The target is the hydrogenase maturation factor HypA from Actinomycetota.

Target sequence: MVMHELGLLTAVVEAILQAADTASASKVNEVSLKVGTLSGAVPEALYGAWPIATDRTICEDAQLRLNVIPATVYCSKCRQNVTIDEFFALLCPVCATPTGQLATGREFEIEWVEWDCPDTVGAPAAGTDTGSMLATTNTSKLD

Starting binder sequence: QPILIDEEIIKDKNGKPVAIAELFRLDNGGYMVELISAKGNRLRSKLPPSDDEERAERVFRRLVEEAERKLQ

Computed backbone of the complex, before any changes:
């Protein structure tokens, strides 16, 4: 059942729509997500829900890429992040020192979004020049 | 591995940094402009296939100017 992943991806698409205004993008080619192994999102289910989440949006037919991030903790004795299994290792797998807080593994976020840039260098402005006399409206999408 | 060609810090009307634009040469020979907002959102504009760096720089500057206008 992919209802959880569909909800997550619907939120991803809505965030992309809000960001696309900055680039005047009308079609998205590819989306990359960071997905931690402890995020609760299942990669196979994400791939399955993606066509549904993107249907009739600017992300329709966009390629989904998943950058799966392993769970790690910082080990003070080894002075490095060490990979742990998905059950939260209590001890460093290298030196058996008690582990600290999780450093990675809970991510679920947009890594990047890609579209094609139109080749309009040097072309006269036409048809879509600023879109309107209201081009000086606020920039609230900055945050 | 992409190679950083150019970079521009985008500031609002008060001089506050609000985004960074970066031009990359890709391993396949093309170019890409990445706009990174203060919140970490990364928007990638893949340029039409070309090995012409001067053209890529002109597109980069156009995209920077557009972002400056929209992010004020």
């Amino acid at each position: 059942m992919v209802m959880h992943e569909l909800g997550l991806l619907t939120a991803v698409v809505e965030a992309i729509l809000q960001a696309a205004d900055t680039a005047s993008a009308s079609k998205v080619n590819e989306v990359s997500l960071k997905v931690g192994t402890l995020s609760g999102a299942v990669p196979e289910a994400l791939y399955g829900a993606w066509p549904i989440a993107t249907d009739r949006t600017i992300c329709e037919d966009a390629q989904l890429r998943l950058n799966v991030i392993p769970a790690t903790v910082y080990c003070s004795k080894c002075r490095q992040n060490v990979t742990i299994d998905e059950f939260f290792a209590l001890l460093c797998p290298v030196c058996a020192t008690p582990t600290g807080q999780l450093a990675t593994g809970r991510e679920f976020e947009i890594e990047w979004v890609e579209w094609d840039c139109p080749d309009t260098v040097g072309a006269p402005a036409a048809g879509t020049d600023t879109g309107s006399m209201l081009a000086t409206t606020n920039t609230s999408k900055l945050d | 591995q992409p190679i950083l060609i150019d970079e521009e810090i985008i500031k609002d009307k008060n001089g506050k940094p609000v985004a960074i634009a970066e031009l990359f040469r890709l391993d396949n020979g093309g170019y890409m402009v990445e706009l990174i907002s203060a919140k970490g959102n990364r928007l990638r504009s893949k340029l039409p296939p070309s090995d012409d760096e001067e053209r890529a720089e002109r597109v980069f500057r156009r995209l920077v100017e557009e972002a400056e206008r929209k992010l004020q």

All structures and binding outcomes here are predictions from modeled target–binder complexes, not measurements.

## Variant 1

Q: With Glu7Gln, Arg44Leu and Val59Thr, is the binder predicted to bind more tightly or more loosely than the parent sequence, the best design so far?

A: Far more loosely, with no reliable pose. In the parent sequence, Arg44 on the binder's fourth strand lies against target Trp112 and Glu114, and its backbone hydrogen-bonds to Val113 and Trp115. Helical Val59 touches target Val121, while Glu7 has no steady contact. The cause cannot be assigned to one substitution.

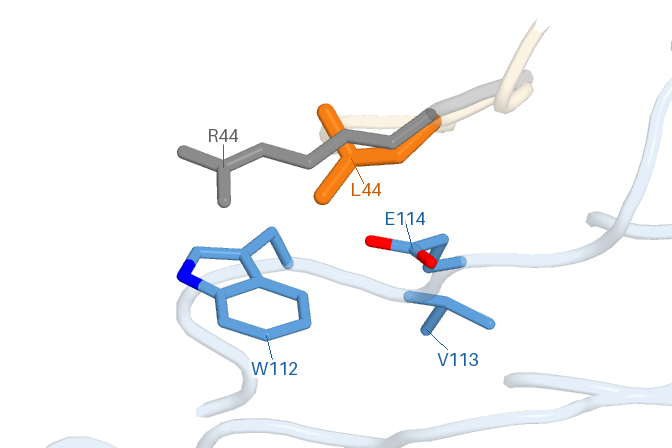
Arg44Leu overlaid on the parent pose near target Trp112, Val113 and Glu114, with the old side chain gray, the new one orange and target residues blue. These views use one predicted model apiece and draw its polar contacts as dashes; the discussion ignores those that don't recur across predictions.

## Variant 2

Q: Is Leu43Trp a predicted upgrade?

A: Yes, a large one. Leu43, on the fourth strand, touches target Ala19 and Trp115. Tryptophan keeps these and also reaches Ile16 and Val113, so its broad ring probably fills more of the hydrophobic surface between the target's helix and strand. The pose shifts, and binder Arg42 gains a backbone hydrogen bond to target Glu111. This becomes the parent sequence.

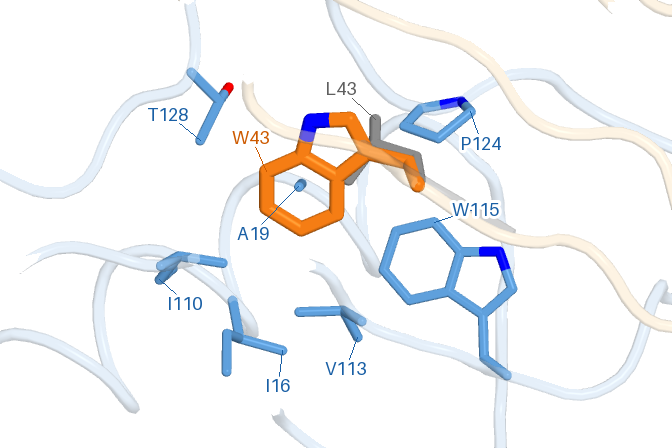
Leu43Trp in the new pose, with target residues including Ile16, Ala19, Val113 and Trp115.

## Variant 3

Q: Can the Leu35Met, Lys39Pro, Val59Lys variant out-bind the parent sequence in the model?

A: No, it falls far short. Binder Met35, on the third strand, picks up target Leu134, and Lys59 rests on Val121 where valine grazed Cys117. Loop position 39 makes no steady contact either way, but nearby Asn41 loses its hydrogen bond to the target's Ile110 backbone. A rigid proline may disturb the approach to the fourth strand.

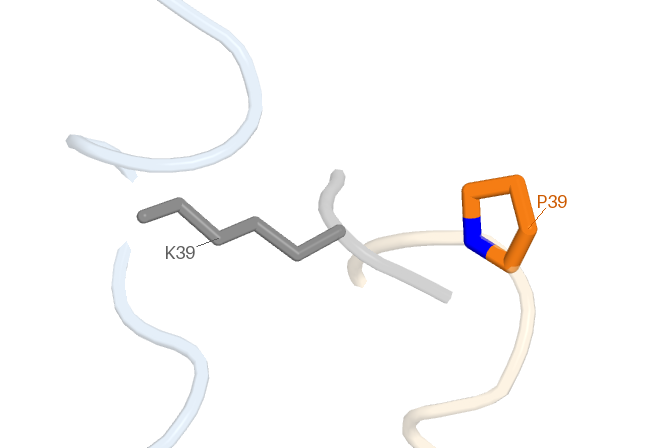
Lys39Pro in the new pose, with no target residue close enough to draw.

## Variant 4

Q: Do Ala19Met, Arg44Leu and Lys46Arg reduce the binder's predicted affinity?

A: Yes, it seems to drop sharply. Binder Leu44 keeps the backbone bonds and the packing on target Trp112 and Glu114. Arg46, on the same strand, forms a salt bridge with Glu114, which lysine only rested against. Met19, on the binder's second strand, brushes target Leu142. The pose shifts, but these contacts do not explain the loss.

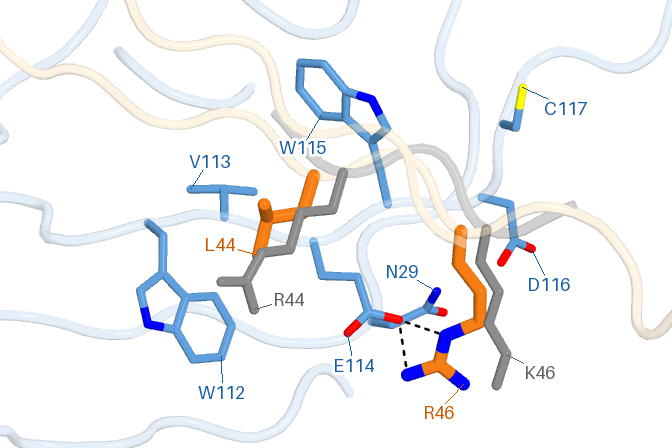
Arg44Leu and Lys46Arg beside target Trp112 through Cys117.

## Variant 5

Q: Is Arg44Met predicted to be harmful or helpful?

A: Harmful, apparently. Like arginine, methionine packs against target Trp112 and Glu114 and keeps the backbone bonds. Losing a positive charge beside Glu114 might matter in this setting, but the contacts show no clear cause.

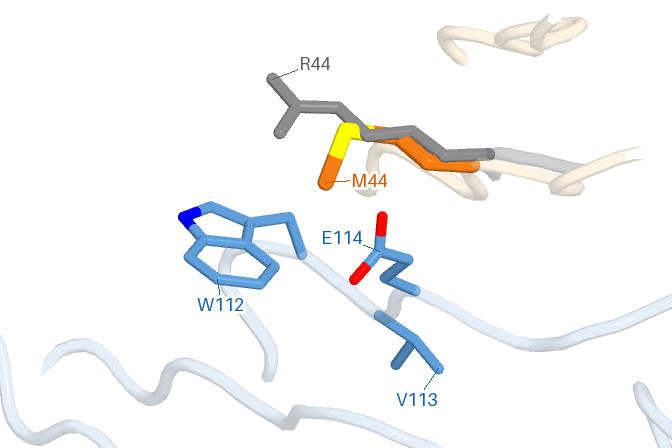
Arg44Met beside target Trp112, Val113 and Glu114.

## Variant 6

Q: Do Lys39Arg, Lys46Arg and Arg55Gln make predicted binding tighter or looser?

A: Tighter. Binder Arg46 keeps lysine's backbone bonds to target Trp115 and Cys117 and adds a salt bridge to Glu114. Positions 39 and 55, in the loop and helix, have no steady contact before or after. The charge pairing is a plausible contributor, though Lys46Arg also appears in the losing variant 4. All three substitutions enter the parent sequence.

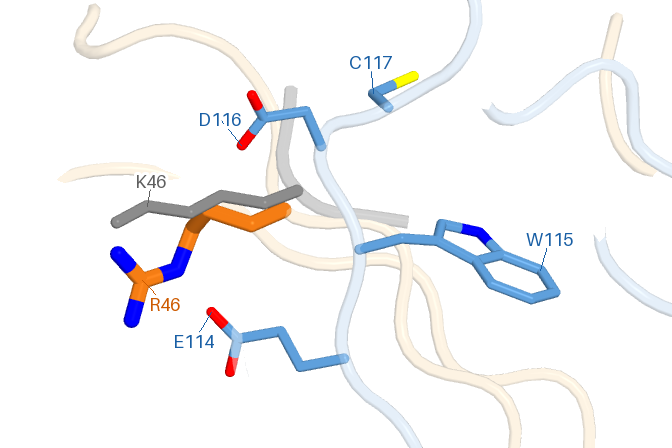
Lys46Arg beside target Glu114, Trp115, Asp116 and Cys117.

## Variant 7

Q: Is Ala67Phe an upgrade in the model?

A: No, a downgrade. Neither alanine nor phenylalanine at this position in the binder's helix contacts the target steadily. The pose shifts, and the added bulk finds no partner, which leaves the decline unexplained.

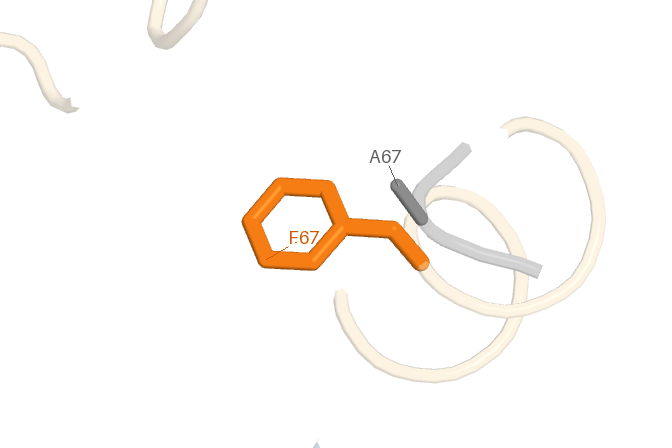
Ala67Phe, with no target residue close enough to draw.

## Variant 8

Q: Can the Asn41Gln, Arg42Leu, Arg62Gln variant be expected to out-bind the parent sequence?

A: No, it trails by a wide margin. On the binder's fourth strand, Gln41 touches target Ile110 but lacks asparagine's hydrogen bond to its backbone. Leu42 keeps arginine's backbone bonds and contact with target Trp112. Helical Gln62 gains a hydrogen bond to the target's Gly122 backbone. Removing two arginines may be costly against this acidic stretch of the target.

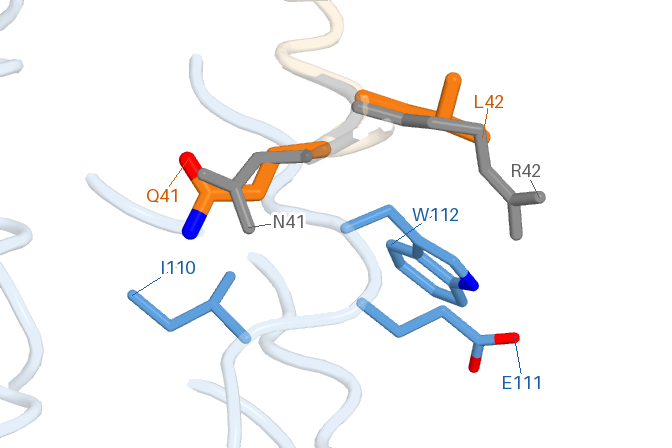
Arg42Leu and Asn41Gln beside target Ile110, Glu111 and Trp112.

## Variant 9

Q: Do Arg42Leu, Arg44Pro and Glu66Arg lower the computed affinity?

A: Yes, steeply, and no dependable pose emerges. Binder Arg42 and Arg44 normally pair with the target strand from Glu111 to Trp115. Proline has no backbone NH to donate, so it probably disrupts that pairing. Helical Glu66 only skims target Thr22 and Ala23 in the parent sequence.

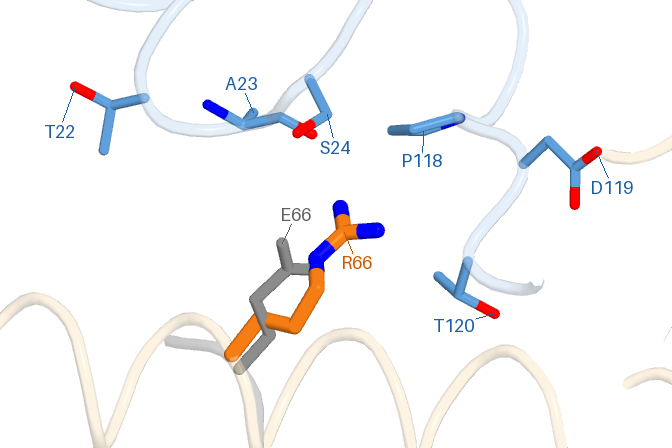
Glu66Arg overlaid on the parent pose, with target residues including Thr22, Ala23 and Asp119.

## Variant 10

Q: Are Arg42Trp, Arg44Gln and Arg46Gln harmful or helpful in the prediction?

A: Very harmful, apparently, leaving the pose uncertain. These binder arginines line one face of the pairing strand: Arg42 and Arg44 cover target Trp112, and Arg46 forms the salt bridge with Glu114. Neutralizing all three probably sacrifices attraction to the acidic target strand.

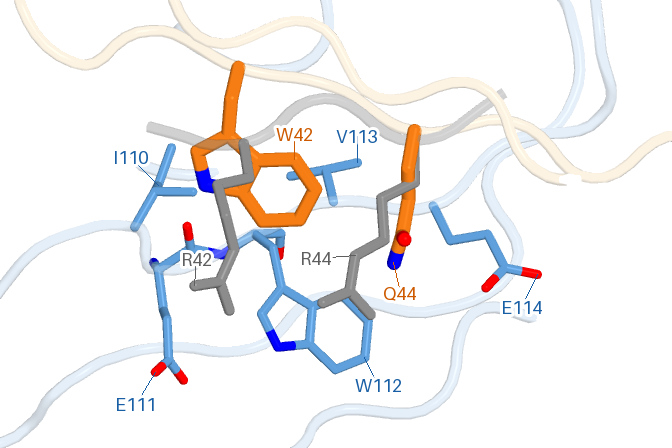
Arg42Trp and Arg44Gln overlaid on the parent pose beside target Ile110 through Glu114.

## Variant 11

Q: Is the Arg42Phe, Ser45Leu, Leu63Val variant modeled to bind more tightly or more loosely?

A: Much more loosely, without a trustworthy pose. Binder Ser45, on the pairing strand, hydrogen-bonds to target Trp115 and nestles against Cys117, which helical Leu63 also grazes. Leucine at 45 lacks the hydroxyl and may crowd the site, though losing Arg42 over target Trp112 could matter as much.

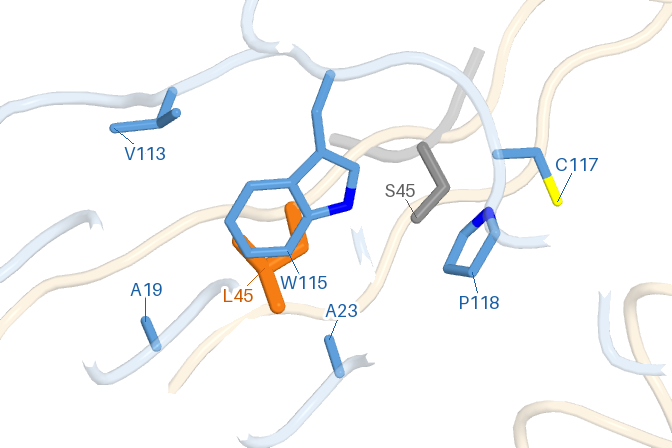
Ser45Leu overlaid on the parent pose, with target residues including Trp115, Cys117 and Pro118.

## Variant 12

Q: Do Asn41Gln, Arg44Leu and Ala67Phe add up to a predicted upgrade?

A: Yes, an upgrade. Binder Gln41 keeps the hydrogen bond to the target's Ile110 backbone and also packs against that residue. Leu44 gives up target Trp112 but retains Glu114 and the backbone bonds. Phe67 now rests on Thr22 and Ala23 of the target helix. In the shifted pose, binder Trp43 reaches target Ile110 and Arg46 forms a salt bridge with Asp116.

Each substitution has appeared in a losing variant, Ala67Phe by itself, so the gain probably depends on the combination and its pose. All three join the parent sequence.

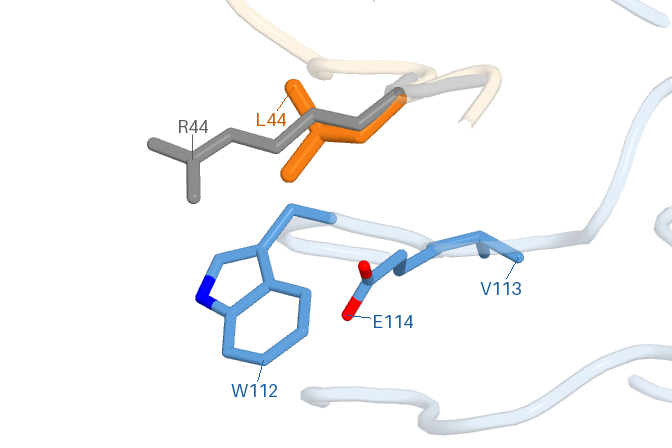
Arg44Leu in the new pose beside target Trp112, Val113 and Glu114.

## Variant 13

Q: Can the Val18Ala, Ser45Pro, Glu66Asp variant out-bind the parent sequence in the prediction?

A: No, it falls well behind and has no convincing pose. Proline removes binder Ser45's hydroxyl beside target Trp115 and probably distorts the pairing strand. Aspartate shortens a side chain that touches target Thr22. Val18, on the binder's second strand, has no steady target contact.

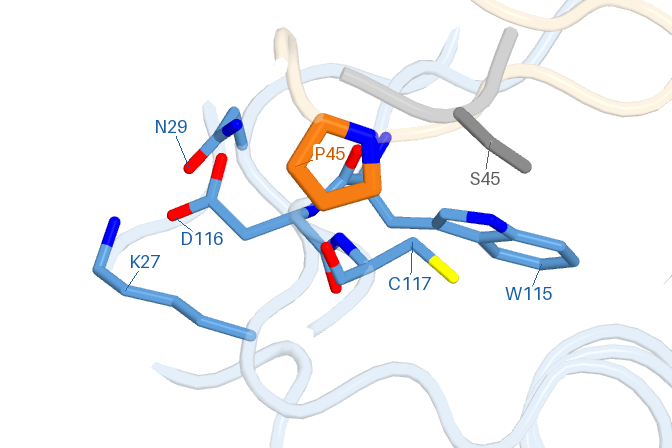
Ser45Pro overlaid on the parent pose, with target residues including Trp115, Asp116 and Cys117.

## Variant 14

Q: Does Arg42Ile reduce the binder's expected affinity?

A: Yes, it seems to fall greatly. Isoleucine keeps the backbone bonds to target Glu111 and Val113 and still touches Trp112. However, the pose shifts, separating binder Arg39 from its salt-bridge partner, target Glu109, and binder Gln55 from target Asp119. Arginine's length and charge probably suit this aromatic, acidic patch, consistent with the other replacements at 42.

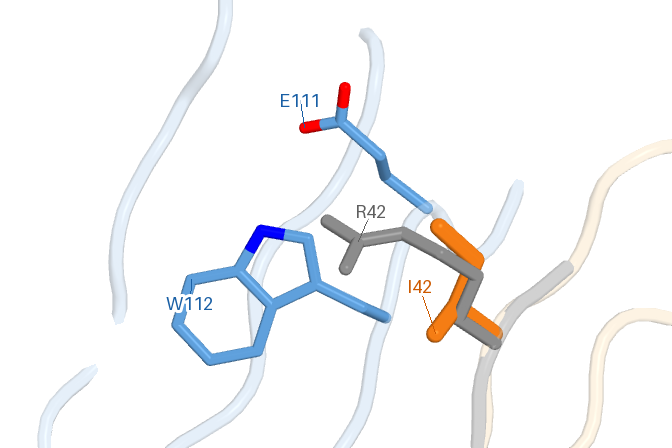
Arg42Ile beside target Glu111 and Trp112.

## Variant 15

Q: Are Ser45His, Leu47Lys and Val59Pro computed to be harmful or helpful?

A: Strongly harmful, it appears, with the pose unresolved. Histidine may be too bulky for binder Ser45's place by target Trp115 and Cys117. Lysine puts a charge where loop residue Leu47 brushes Cys117, and proline may kink the binder's helix where Val59 meets target Asp119.

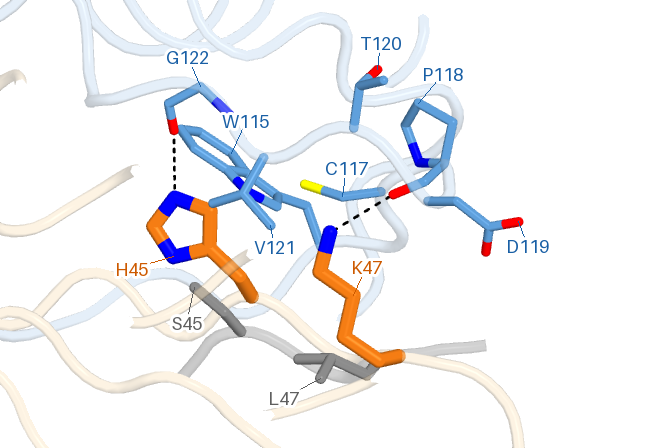
Ser45His and Leu47Lys beside target Trp115 through Gly122.

## Variant 16

Q: Do Arg39Lys, Arg46Glu and Glu66Asp tighten or loosen predicted binding?

A: They loosen it greatly, and no reliable pose is found. Binder Arg39 and Arg46 form salt bridges with target Glu109 and Asp116. Lysine preserves the charge at 39, but glutamate at 46 would face Glu114 and Asp116, making repulsion a likely factor. Asp66 also has less reach toward target Thr22.

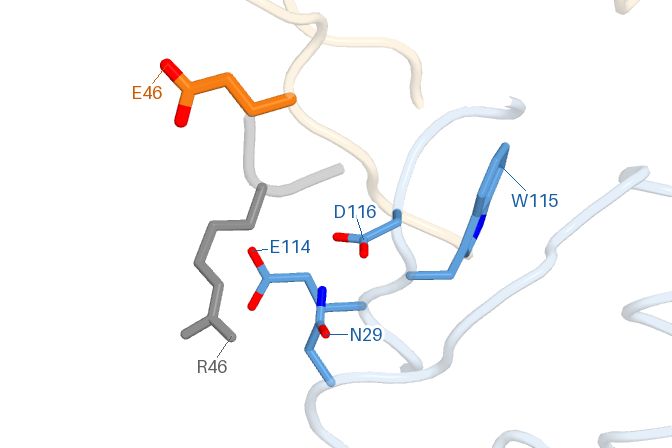
Arg46Glu beside target Asn29, Glu114, Trp115 and Asp116.

## Variant 17

Q: Are Leu44Val, Leu63Gln and Glu66Asp a modeled upgrade?

A: No, a large downgrade. Binder Val44 keeps leucine's contacts, but the helix pulls back: Gln63 loses target Ala23 and only skims Cys117, Asp66 just grazes Thr22, and Phe67 leaves Thr22 and Ala23. Binder Arg39 also loses its salt bridge. A polar residue at 63 may weaken the helix's hydrophobic packing.

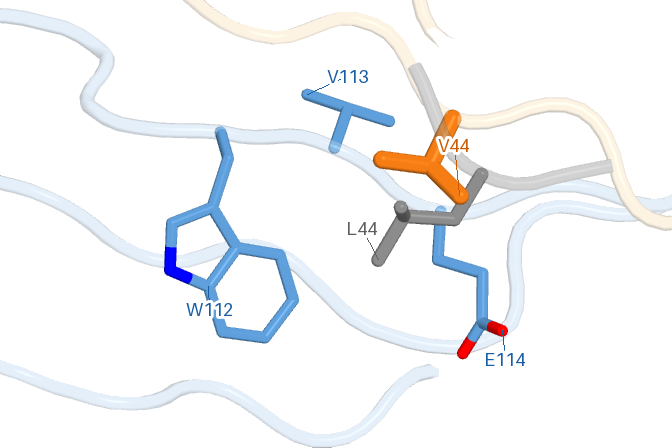
Leu44Val beside target Trp112, Val113 and Glu114.

## Variant 18

Q: Can the Met32Val, Gln41Arg, Leu71Phe variant out-bind the parent sequence in the model?

A: No, it falls far short, and its placement is uncertain. Arginine may fit poorly where binder Gln41 hydrogen-bonds to and packs on target Ile110. Met32, on the binder's third strand, only brushes target Glu114, and helical Leu71 has no steady contact, so any harm there may be indirect.

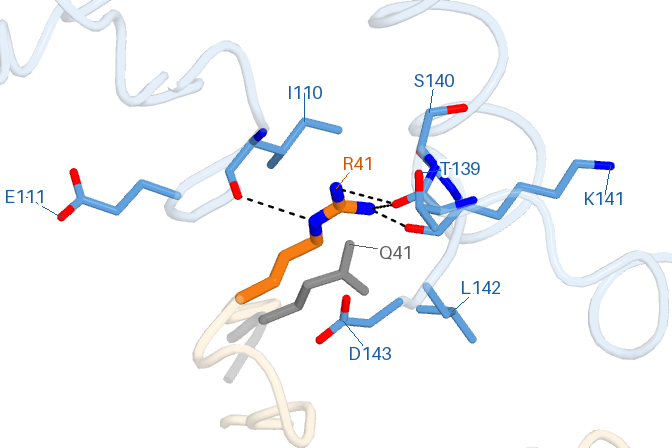
Gln41Arg with target residues including Ile110, Glu111 and Lys141.

## Variant 19

Q: Do Leu35Ala, Arg42Gln and Phe67Leu reduce predicted affinity?

A: Yes, markedly, with no credible pose. Glutamine removes binder Arg42's charge beside target Trp112, and leucine replaces the ring resting on target Thr22 and Ala23. Leu35 has no steady target contact, but shrinking it may loosen the binder's own fold.

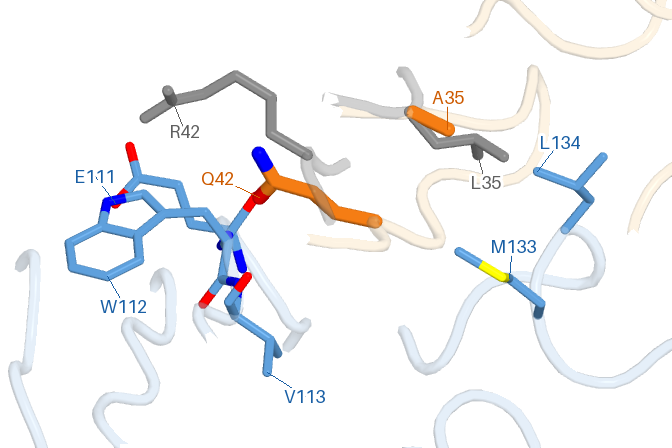
Arg42Gln and Leu35Ala overlaid on the parent pose, with target residues including Glu111, Trp112 and Leu134.

## What the predictions favor

Variant 12 is the best overall, with a confidently modeled interface and much better predicted binding than the start. It carries Lys39Arg, Asn41Gln, Leu43Trp, Arg44Leu, Lys46Arg, Arg55Gln and Ala67Phe.

Final binder sequence: QPILIDEEIIKDKNGKPVAIAELFRLDNGGYMVELISARGQRWLSRLPPSDDEEQAERVFRRLVEEFERKLQ

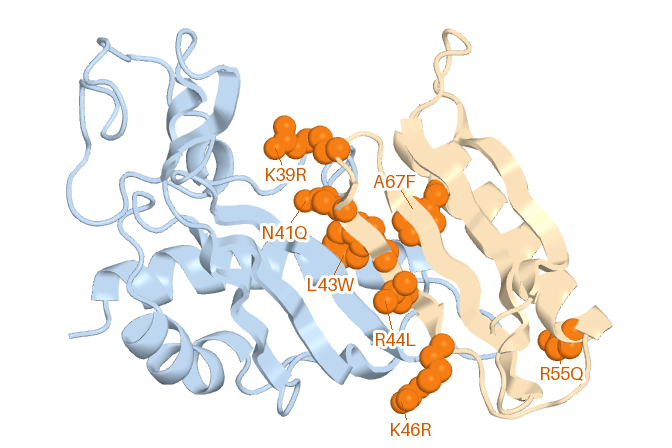
The final complex, with the target pale blue, the binder pale orange and side chains that differ from the start as orange spheres.

The predictions favor a binder strand, residues 41 to 46, paired backbone to backbone with target Ile110 through Cys117. The clearest single gain is a large aromatic at binder position 43, where tryptophan covers target Ile16, Ala19, Ile110, Val113 and Trp115. Arginine is favored at 42, over target Trp112, and the best design's arginines at 39 and 46 meet target Glu109 and Asp116. Small, polar Ser45 appears to suit the space by target Trp115.

On the binder's helix, hydrophobic Leu63 and Phe67 rest against the target helix around Ala23, while Gln55 and Val59 meet target Asp119. Gln41, Leu44 and Phe67 are supported only as a set.

The predictions argue against replacing Arg42. They also disfavor proline in the pairing strand, bulk at 45, negative charge at 46 and a polar residue at 63, although these were tried only alongside other substitutions.